Edits to a nanobody against a Clostridium guanylate kinase domain protein

The starting design was a 118-residue nanobody, modelled against a guanylate kinase/L-type calcium channel beta subunit domain-containing protein from Clostridium sp. AF50-3. All structures and binding changes described here were computed, not observed. Numbering runs sequentially along each chain rather than by an antibody scheme.

Target sequence: MKEIPMSKKTIFLVAGRSAVGKSSLVHAVCEKTGLVPVKSYATRPPRPGETSENSDHIFISEEDVAGYENDMVAYTEINGAKYFVTREILDESDIYVIDPAGIKFLLDTVGDEYNFIQVYIRVPSSTAKQRAAQRGDAVFEERRKSEDEHFSQYEHDMPWQYHILNDGTFESGVEKLERIIRKEQERAKAETNS

Starting design: QVQLVESGGGLVQAGGSLRLSCVVSGSIPSINLMGWYRQAPGKQRELVAAILSESNPRYVDSVKGRFTISKDNAKKTVYLQMNSLKPEDTADYFCNLFQPTSSPEYVWGQGTQVTVSS

Computed backbone of the complex, before any changes:
Amino acid sequence: MKEIPMSKKTIFLVAGRSAVGKSSLVHAVCEKTGLVPVKSYATRPPRPGETSENSDHIFISEEDVAGYENDMVAYTEINGAKYFVTREILDESDIYVIDPAGIKFLLDTVGDEYNFIQVYIRVPSSTAKQRAAQRGDAVFEERRKSEDEHFSQYEHDMPWQYHILNDGTFESGVEKLERIIRKEQERAKAETNS
Amino acid sequence: QVQLVESGGGLVQAGGSLRLSCVVSGSIPSINLMGWYRQAPGKQRELVAAILSESNPRYVDSVKGRFTISKDNAKKTVYLQMNSLKPEDTADYFCNLFQPTSSPEYVWGQGTQVTVSS
């Protein structure tokens, strides 16, 4: 009996520096399209008012991490906190807000098992500074300093399939991301029907 | 300073076997990604297999069922058992350590040559 090749599941990987609005864009797109965003496990404490239900994370204790090690497909450490995703979560999800180091991990572990579409979101530097000043966001300034060394290599060297310049309205950013999603969904349908 | 030293390469007939070893010196986080890459003449370096701590191995399709990656944390050593070798497996094989922290670092070994004759 001949095996019929199965198409690989498409998962969108969305990266960008802090303050480019990537999480907000992804959540808005998910509401419009029905796509399921990844929730990653995290060992950082929840912030005030943050729960696993209203966060991009499922909060667990440091002691629980070892029980997931056999199932991890993505992992990063940021400021002593561990962030990871299991195969089960990835298989149930469609779009993943993830940093470039996490993408490298993911591609090295399961890159041949999925159709990963890499999308990079950026804003002009002047826009990012203006938004931070308006909010008085000291956390943004600390993140920016940390990110300059991490992201510069990856912004240039990663094989991004799509770039989104988020320089207009929120709605225009959502439309740009949605267009990419629809294009890749149509491409995937064509490959399955061929 | 973290260093990786590969060994176990050589000349082998098609259908034969080799076992590569990679010894890690220095201090590394308990959760890390180690792997084997290969580079044939005139080609780009490509992933062959990767492994977390002591379990959860991953393979590219071209080596699945023939190669086995394993990790011995007590010896700080990662192995690649290569069975049913083919001439297209001929390459320099490199051990890699990826430390997925906020300052991610890639560490490479010097490589070990594998030559598979027909």

The binder's Leu33, Leu52, Phe98 and Pro100 gathered around the target's helical Phe105, while Ile31 lay against target Glu69, Met72 and Tyr75. The CDR3 backbone hydrogen-bonded to a target strand at Glu77, and framework Tyr37 to target Lys104 and Asp108.

1. The N56G and P100V edits together were predicted to destabilize binding. Binder Asn56 had hydrogen-bonded to the backbone of target Met72, and Pro100 had rested against target Tyr75 and Phe105. The mutant could not be placed reliably. Glycine removes a bonding side chain and both edits free the backbone, which may have loosened the loops. The starting design was kept.

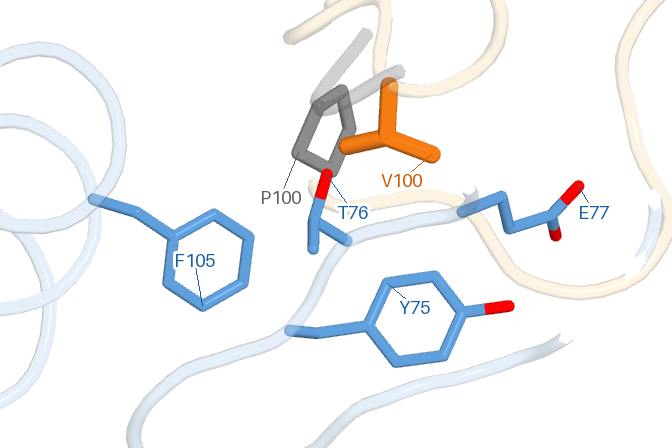
P100V near target Tyr75, Thr76, Glu77 and Phe105, with the old side chain gray, the new one orange and target residues blue. Here and below, any dashes link polar atoms that lie close in one sampled model; the text goes by what most predictions agree on, which may be fewer bonds.

2. Between the starting design and the R58S and P100D mutant, the starting design was by far the better predicted binder. Binder Arg58 had touched target Thr109, and the mutant's position was uncertain. Aspartate at 100 would put a charge beside the target's aromatic rings and near its acidic Glu77, a plausible penalty.

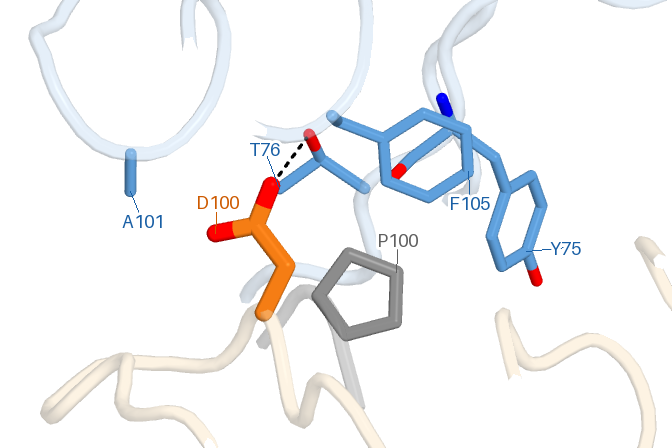
P100D near target Tyr75, Thr76, Ala101 and Phe105.

3. With S55A and S103P, affinity was expected to rise. Binder Ala55 traded serine's hydrogen bond to target Asn70 for simple packing, and Pro103 only grazed target His150, serine's former bonding partner. Binder Pro100 gained contact with target Thr76, although Asn56 and Ser102 lost bonds to the target backbone. The contacts did not explain the gain; proline may have stiffened CDR3. This became the best design so far.

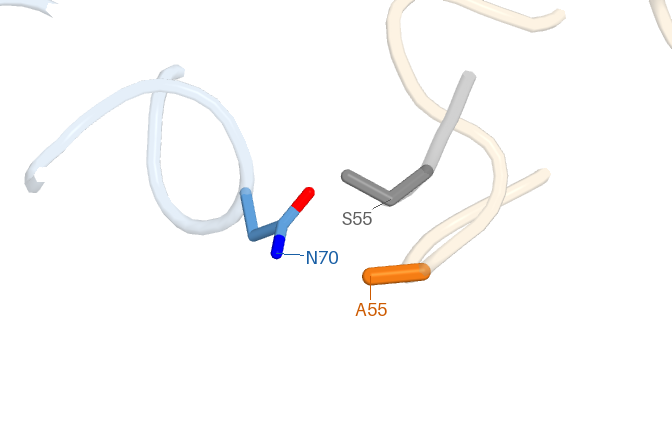
S55A beside target Asn70.

4. In the model, P29N and P100H left binding no better or worse. Binder residue 29 skimmed target Glu77 either way. His100 gave up proline's contact with target Tyr75 but hydrogen-bonded to Thr76 and Asp99 and reached Ala101 and Phe105. The new polar bonds may only have repaid the cost of shedding water. Neither edit was kept.

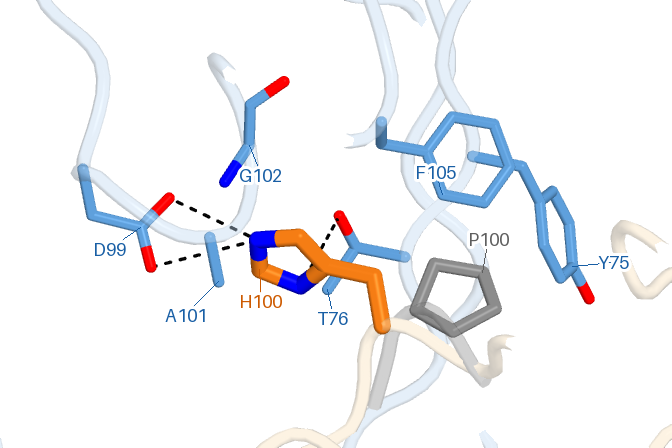
P100H among target Tyr75, Thr76, Asp99 and Phe105.

5. The L33Y and Y106P edits were predicted to destabilize binding severely and were dropped. Binder Leu33 had fitted against target Phe105 and Thr109, and Tyr106 against target Lys104. No dependable complex emerged. Tyrosine may have been too bulky at 33, or proline may have distorted CDR3.

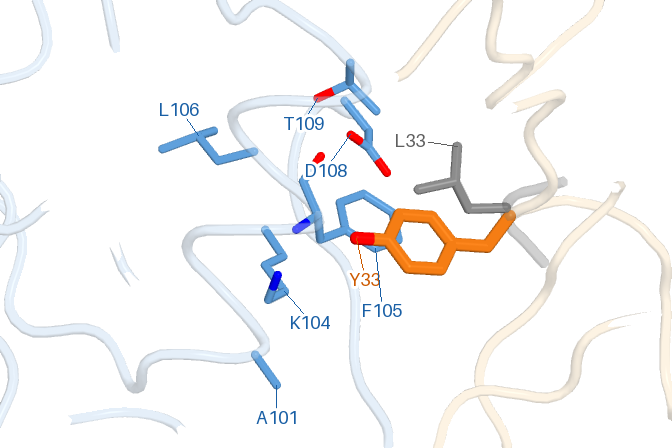
L33Y laid onto the earlier design's pose, near target Phe105, Asp108 and Thr109.

6. Of the S102D and P104L mutant and the best design so far, the latter was predicted to bind much better. Binder Ser102 had lacked a steady partner, and Asp102 brushed target Glu77, suggesting repulsion between like charges. Leu104 kept proline's contact with target Ala101 but lacked its rigidity. The salt bridge from binder Lys64 to target Asp112 also disappeared.

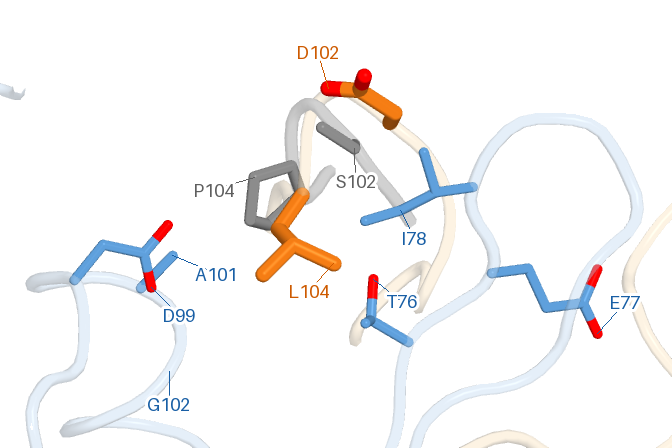
P104L and S102D near target Glu77, Ile78, Asp99 and Ala101.

7. With P100A and S102R, affinity was expected to hold steady. Binder Arg102 lay along target Ile78 and formed a salt bridge with Asp99. Ala100 touched target Phe105 and bonded backbone to backbone with Glu77, but lost proline's contacts with Tyr75 and Thr76. A gain and a loss may have cancelled, and the mutant was set aside.

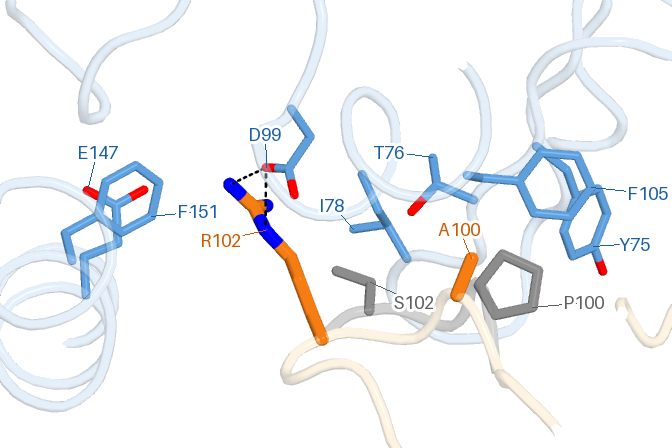
P100A and S102R near target Tyr75, Thr76, Ile78 and Asp99.

8. The I31V and A55D edits appeared to weaken modelled binding and were not retained. Binder Val31, one carbon smaller than isoleucine, held target Met72 and Tyr75 but no longer reached Glu69. Asp55 scarcely met target Asn70, against which alanine had sat, and probably brought an unwelcome charge to this acidic stretch.

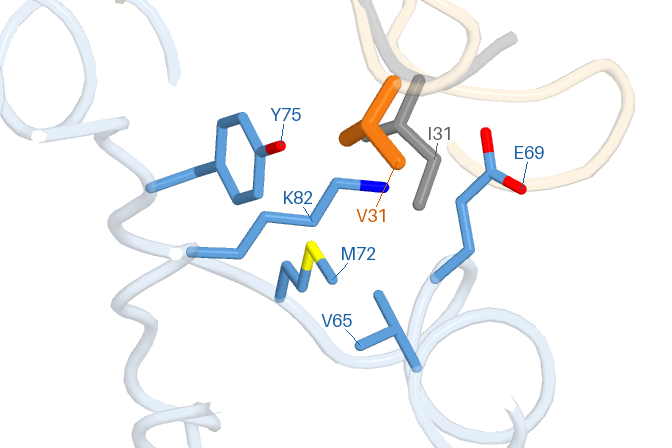
I31V among target Val65, Glu69, Met72 and Tyr75.

9. The L33I and P100R edits were predicted to destabilize binding and were discarded. Binder Ile33 retained leucine's partners, target Phe105 and Thr109. Arg100 reached well beyond proline, contacting target Ala101, Gly102 and Phe105 and pairing with Asp99. However, binder Leu47 and Ala50 lost touch with target Asp108, so the new shapes may have unsettled the fit nearby.

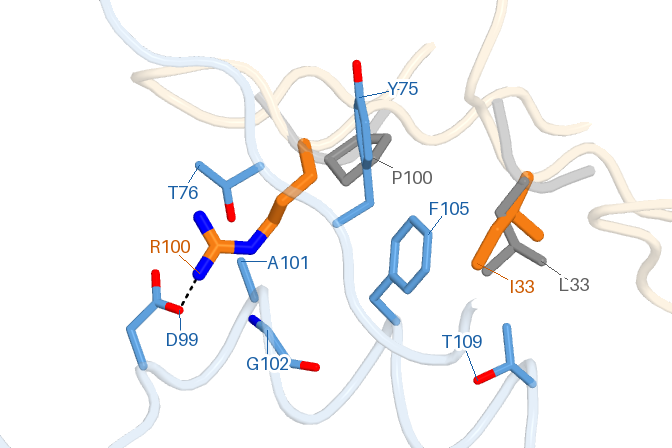
P100R and L33I near target Tyr75, Asp99, Phe105 and Thr109.

10. Between the L52E and N56Q mutant and the best design so far, the predictions strongly favored the latter. Binder Leu52 had covered target Met72 and Phe105, and Asn56 had bonded to the backbone of target Asn70. The mutant found no convincing position. Burying glutamate against hydrophobic residues was a likely cost, and the longer glutamine may have fitted poorly.

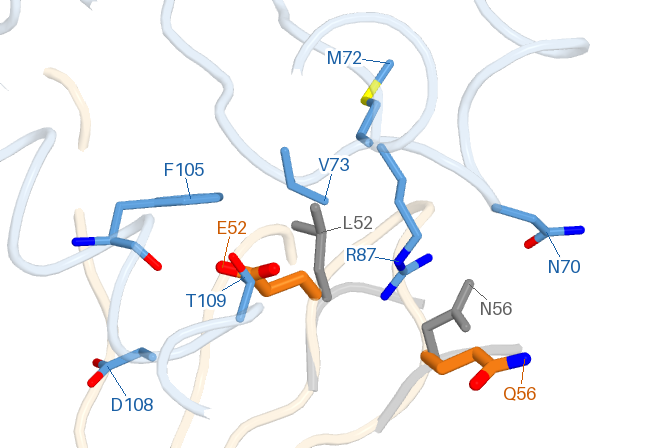
L52E and N56Q laid onto the earlier design's pose, near target Asn70, Met72 and Phe105.

11. With I31T and L33I, affinity was expected to fall sharply, and neither edit was kept. The binding arrangement became uncertain. Threonine offered a smaller, more polar surface where binder Ile31 had met target Glu69, Met72 and Tyr75, while isoleucine moved the branch point of the side chain facing target Phe105. Either could have spoiled the packing.

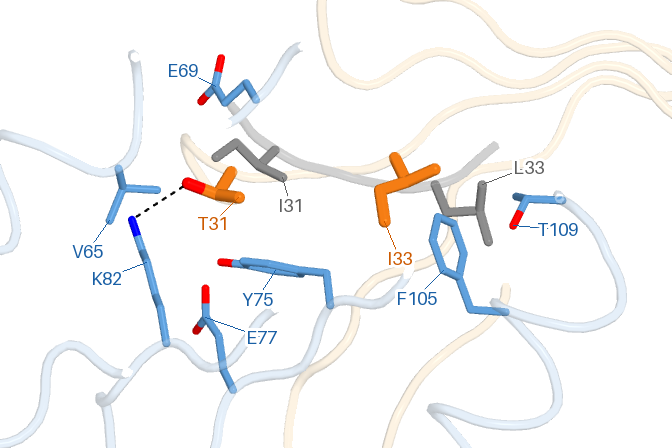
I31T and L33I near target Glu69, Tyr75, Phe105 and Thr109.

12. The P57T and S102R edits appeared to strengthen modelled binding. Binder residue 57 had no lasting target contact before or after, whereas Arg102 reached target Ile78, which serine had not. Binder Ile31 gained target Val65, and Asn56 shifted its hydrogen bond from the backbone of target Asn70 to that of Glu69. Arginine plausibly suited the acidic surroundings, though threonine may have helped CDR2 settle. This became the best design so far.

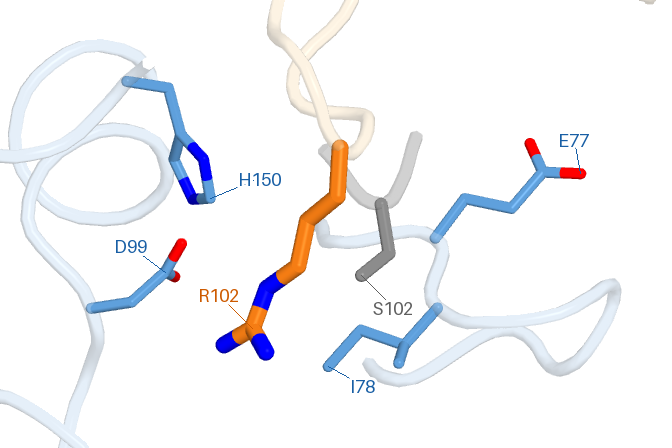
S102R near target Glu77, Ile78, Asp99 and His150.

13. The S53R and A55P edits were predicted to be strongly destabilizing for binding and were dropped. Binder Arg53 kept serine's contacts with target Glu69 and Asn70 and added a salt bridge to Glu69, while Pro55, like alanine, touched Asn70. These contacts did not account for the loss; proline may have strained the CDR2 turn.

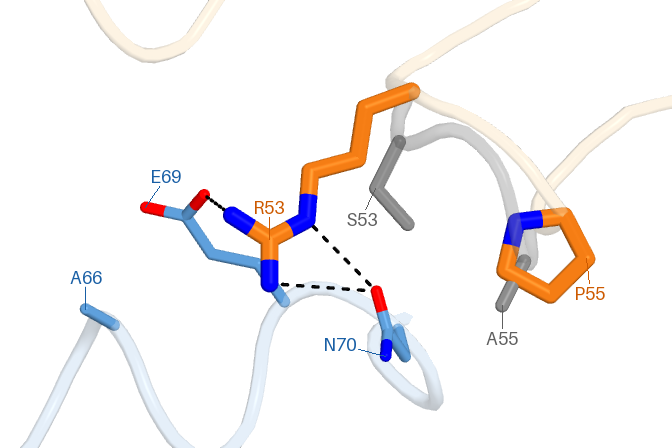
S53R and A55P beside target Ala66, Glu69 and Asn70.

14. Of the P100V and R102N mutant and the best design so far, neither was the clearly better predicted binder. Binder Val100 stayed against target Tyr75 and Thr76 and touched Glu77, but lost Ala101, Phe105 and the backbone bond. Asn102 let go of target Ile78. The pair was tolerated but not adopted, hinting that N56G had contributed to the first mutant's decline.

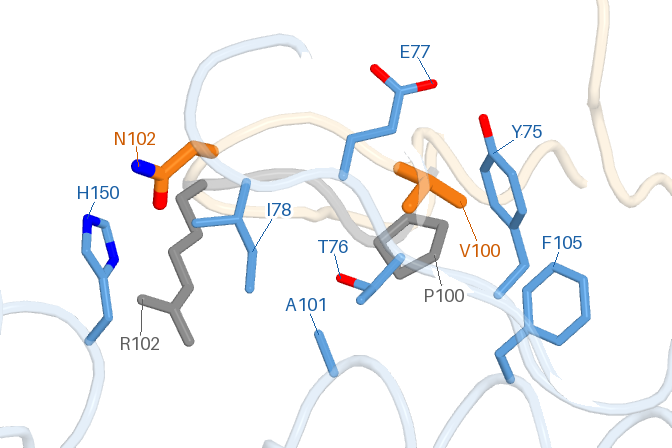
P100V and R102N near target Tyr75, Thr76, Glu77 and Ile78.

15. With N32Y and Y106D, affinity was expected to rise. Binder residue 32 made no steady target contact in either form, and Asp106 only grazed target Lys104, where tyrosine had rested. Elsewhere, binder Ile31 reached target Lys82 and Gln99 hydrogen-bonded to target Glu77. Attraction between aspartate and lysine, or better-positioned loops, might explain the gain. This became the best design so far.

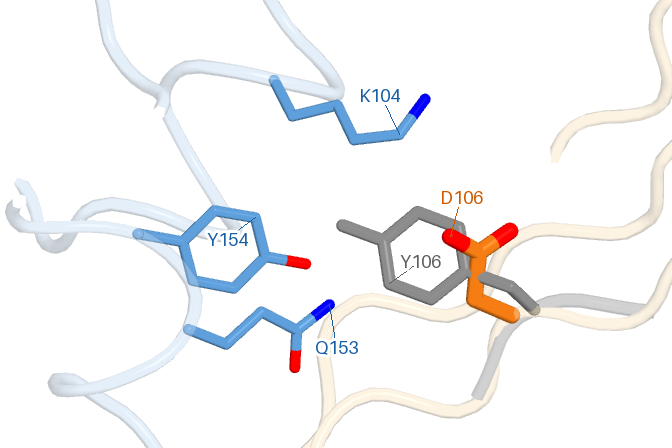
Y106D near target Lys104, Gln153 and Tyr154.

16. The L33I and R102F edits appeared to weaken modelled binding and were not kept. Binder Ile33 lost target Thr109. Phe102 turned toward target Glu147 and Phe151, giving up arginine's contact with Ile78 and the salt bridge it by then made with Asp99. Binder Ile31 also lost target Val65 and Lys82. L33I had now featured repeatedly in weaker predictions, though never alone.

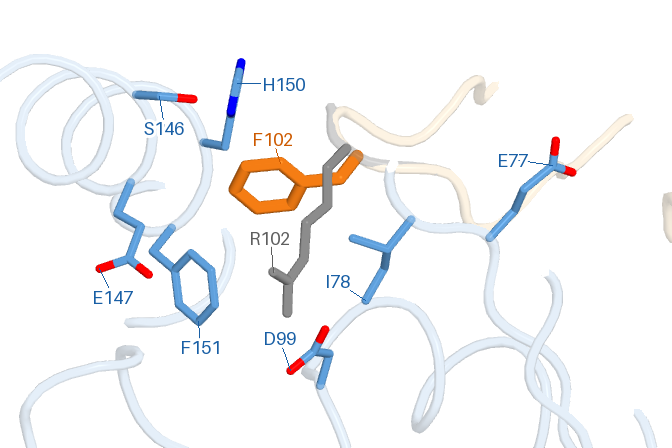
R102F among target Ile78, Asp99, Glu147 and Phe151.

17. The I31F and R102L edits were predicted to destabilize binding greatly and were discarded. Binder Phe31 kept target Met72 and Tyr75 and reached Phe105, but abandoned Val65, Glu69 and Lys82, suggesting that the ring did not fit isoleucine's niche. Leu102 touched target Ile78 and Arg143 but could not pair with Asp99.

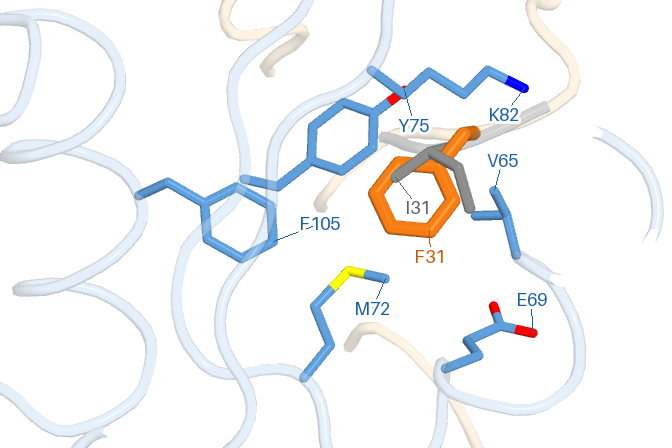
I31F among target Val65, Glu69, Met72, Tyr75 and Phe105.

18. Between the L52V and P100Y mutant and the best design so far, the latter was much the better predicted binder. The shorter binder Val52 lost target Met72. Tyr100 kept most of proline's partners but not target Ala101. Binder Phe98 lost target Phe105, and Gln99 its bond to target Glu77, so the bulky ring may have crowded its neighbors.

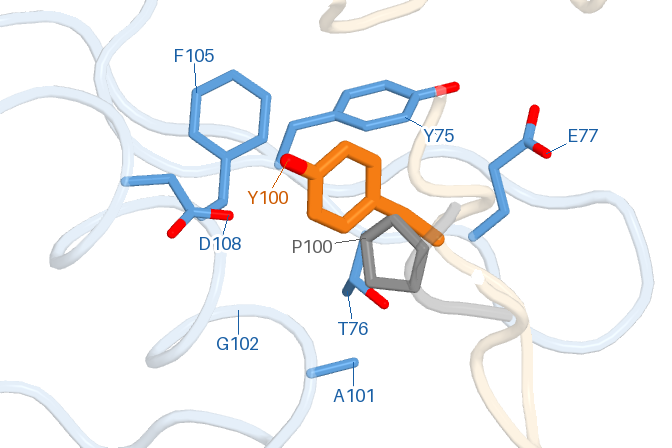
P100Y near target Tyr75, Thr76, Ala101 and Phe105.

The best design overall was mutant 15, carrying N32Y, S55A, P57T, S102R, S103P and Y106D. It had a confidently modelled interface and was predicted to bind far better than the starting design.

Final design: QVQLVESGGGLVQAGGSLRLSCVVSGSIPSIYLMGWYRQAPGKQRELVAAILSEANTRYVDSVKGRFTISKDNAKKTVYLQMNSLKPEDTADYFCNLFQPTRPPEDVWGQGTQVTVSS

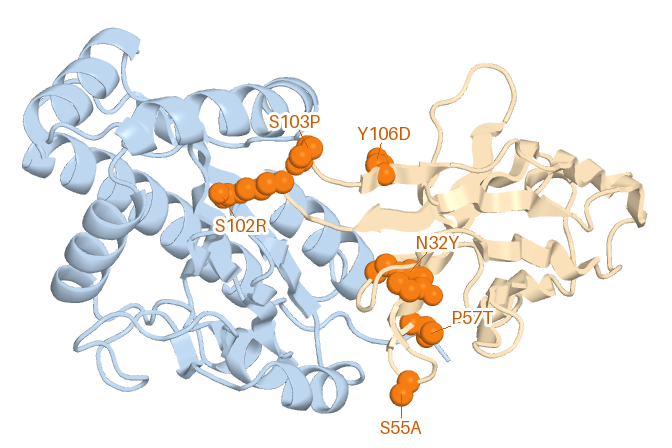
The final complex, with the target pale blue, the binder pale orange and side chains differing from the start as orange spheres.

Because edits came in pairs, preferences at single positions remain inferences. The predictions favored a closely fitted hydrophobic core: binder Ile31 against target Met72 and Tyr75, Leu33 and Phe98 against target Phe105, and Leu52 spanning target Met72 and Phe105. Every mutant altering binder position 31, 33 or 52 fared worse, even with conservative edits. At binder position 100, beside the target's Tyr75 to Glu77 strand, proline was never bettered, although alanine, valine and histidine could be accommodated.

Around this core, the predictions favored alanine at binder 55, proline at 103, aspartate at 106 near target Lys104, and arginine rather than an acidic or hydrophobic residue at 102, near target Asp99. The polar contacts of binder Tyr37, Asn56 and Arg58 persisted in the final design. The changes to avoid, by these predictions, were acids at binder 52, 55, 100 or 102, aromatic bulk at 31, 33 or 100, proline at 55 or 106, and extra salt bridges gained at the expense of fit.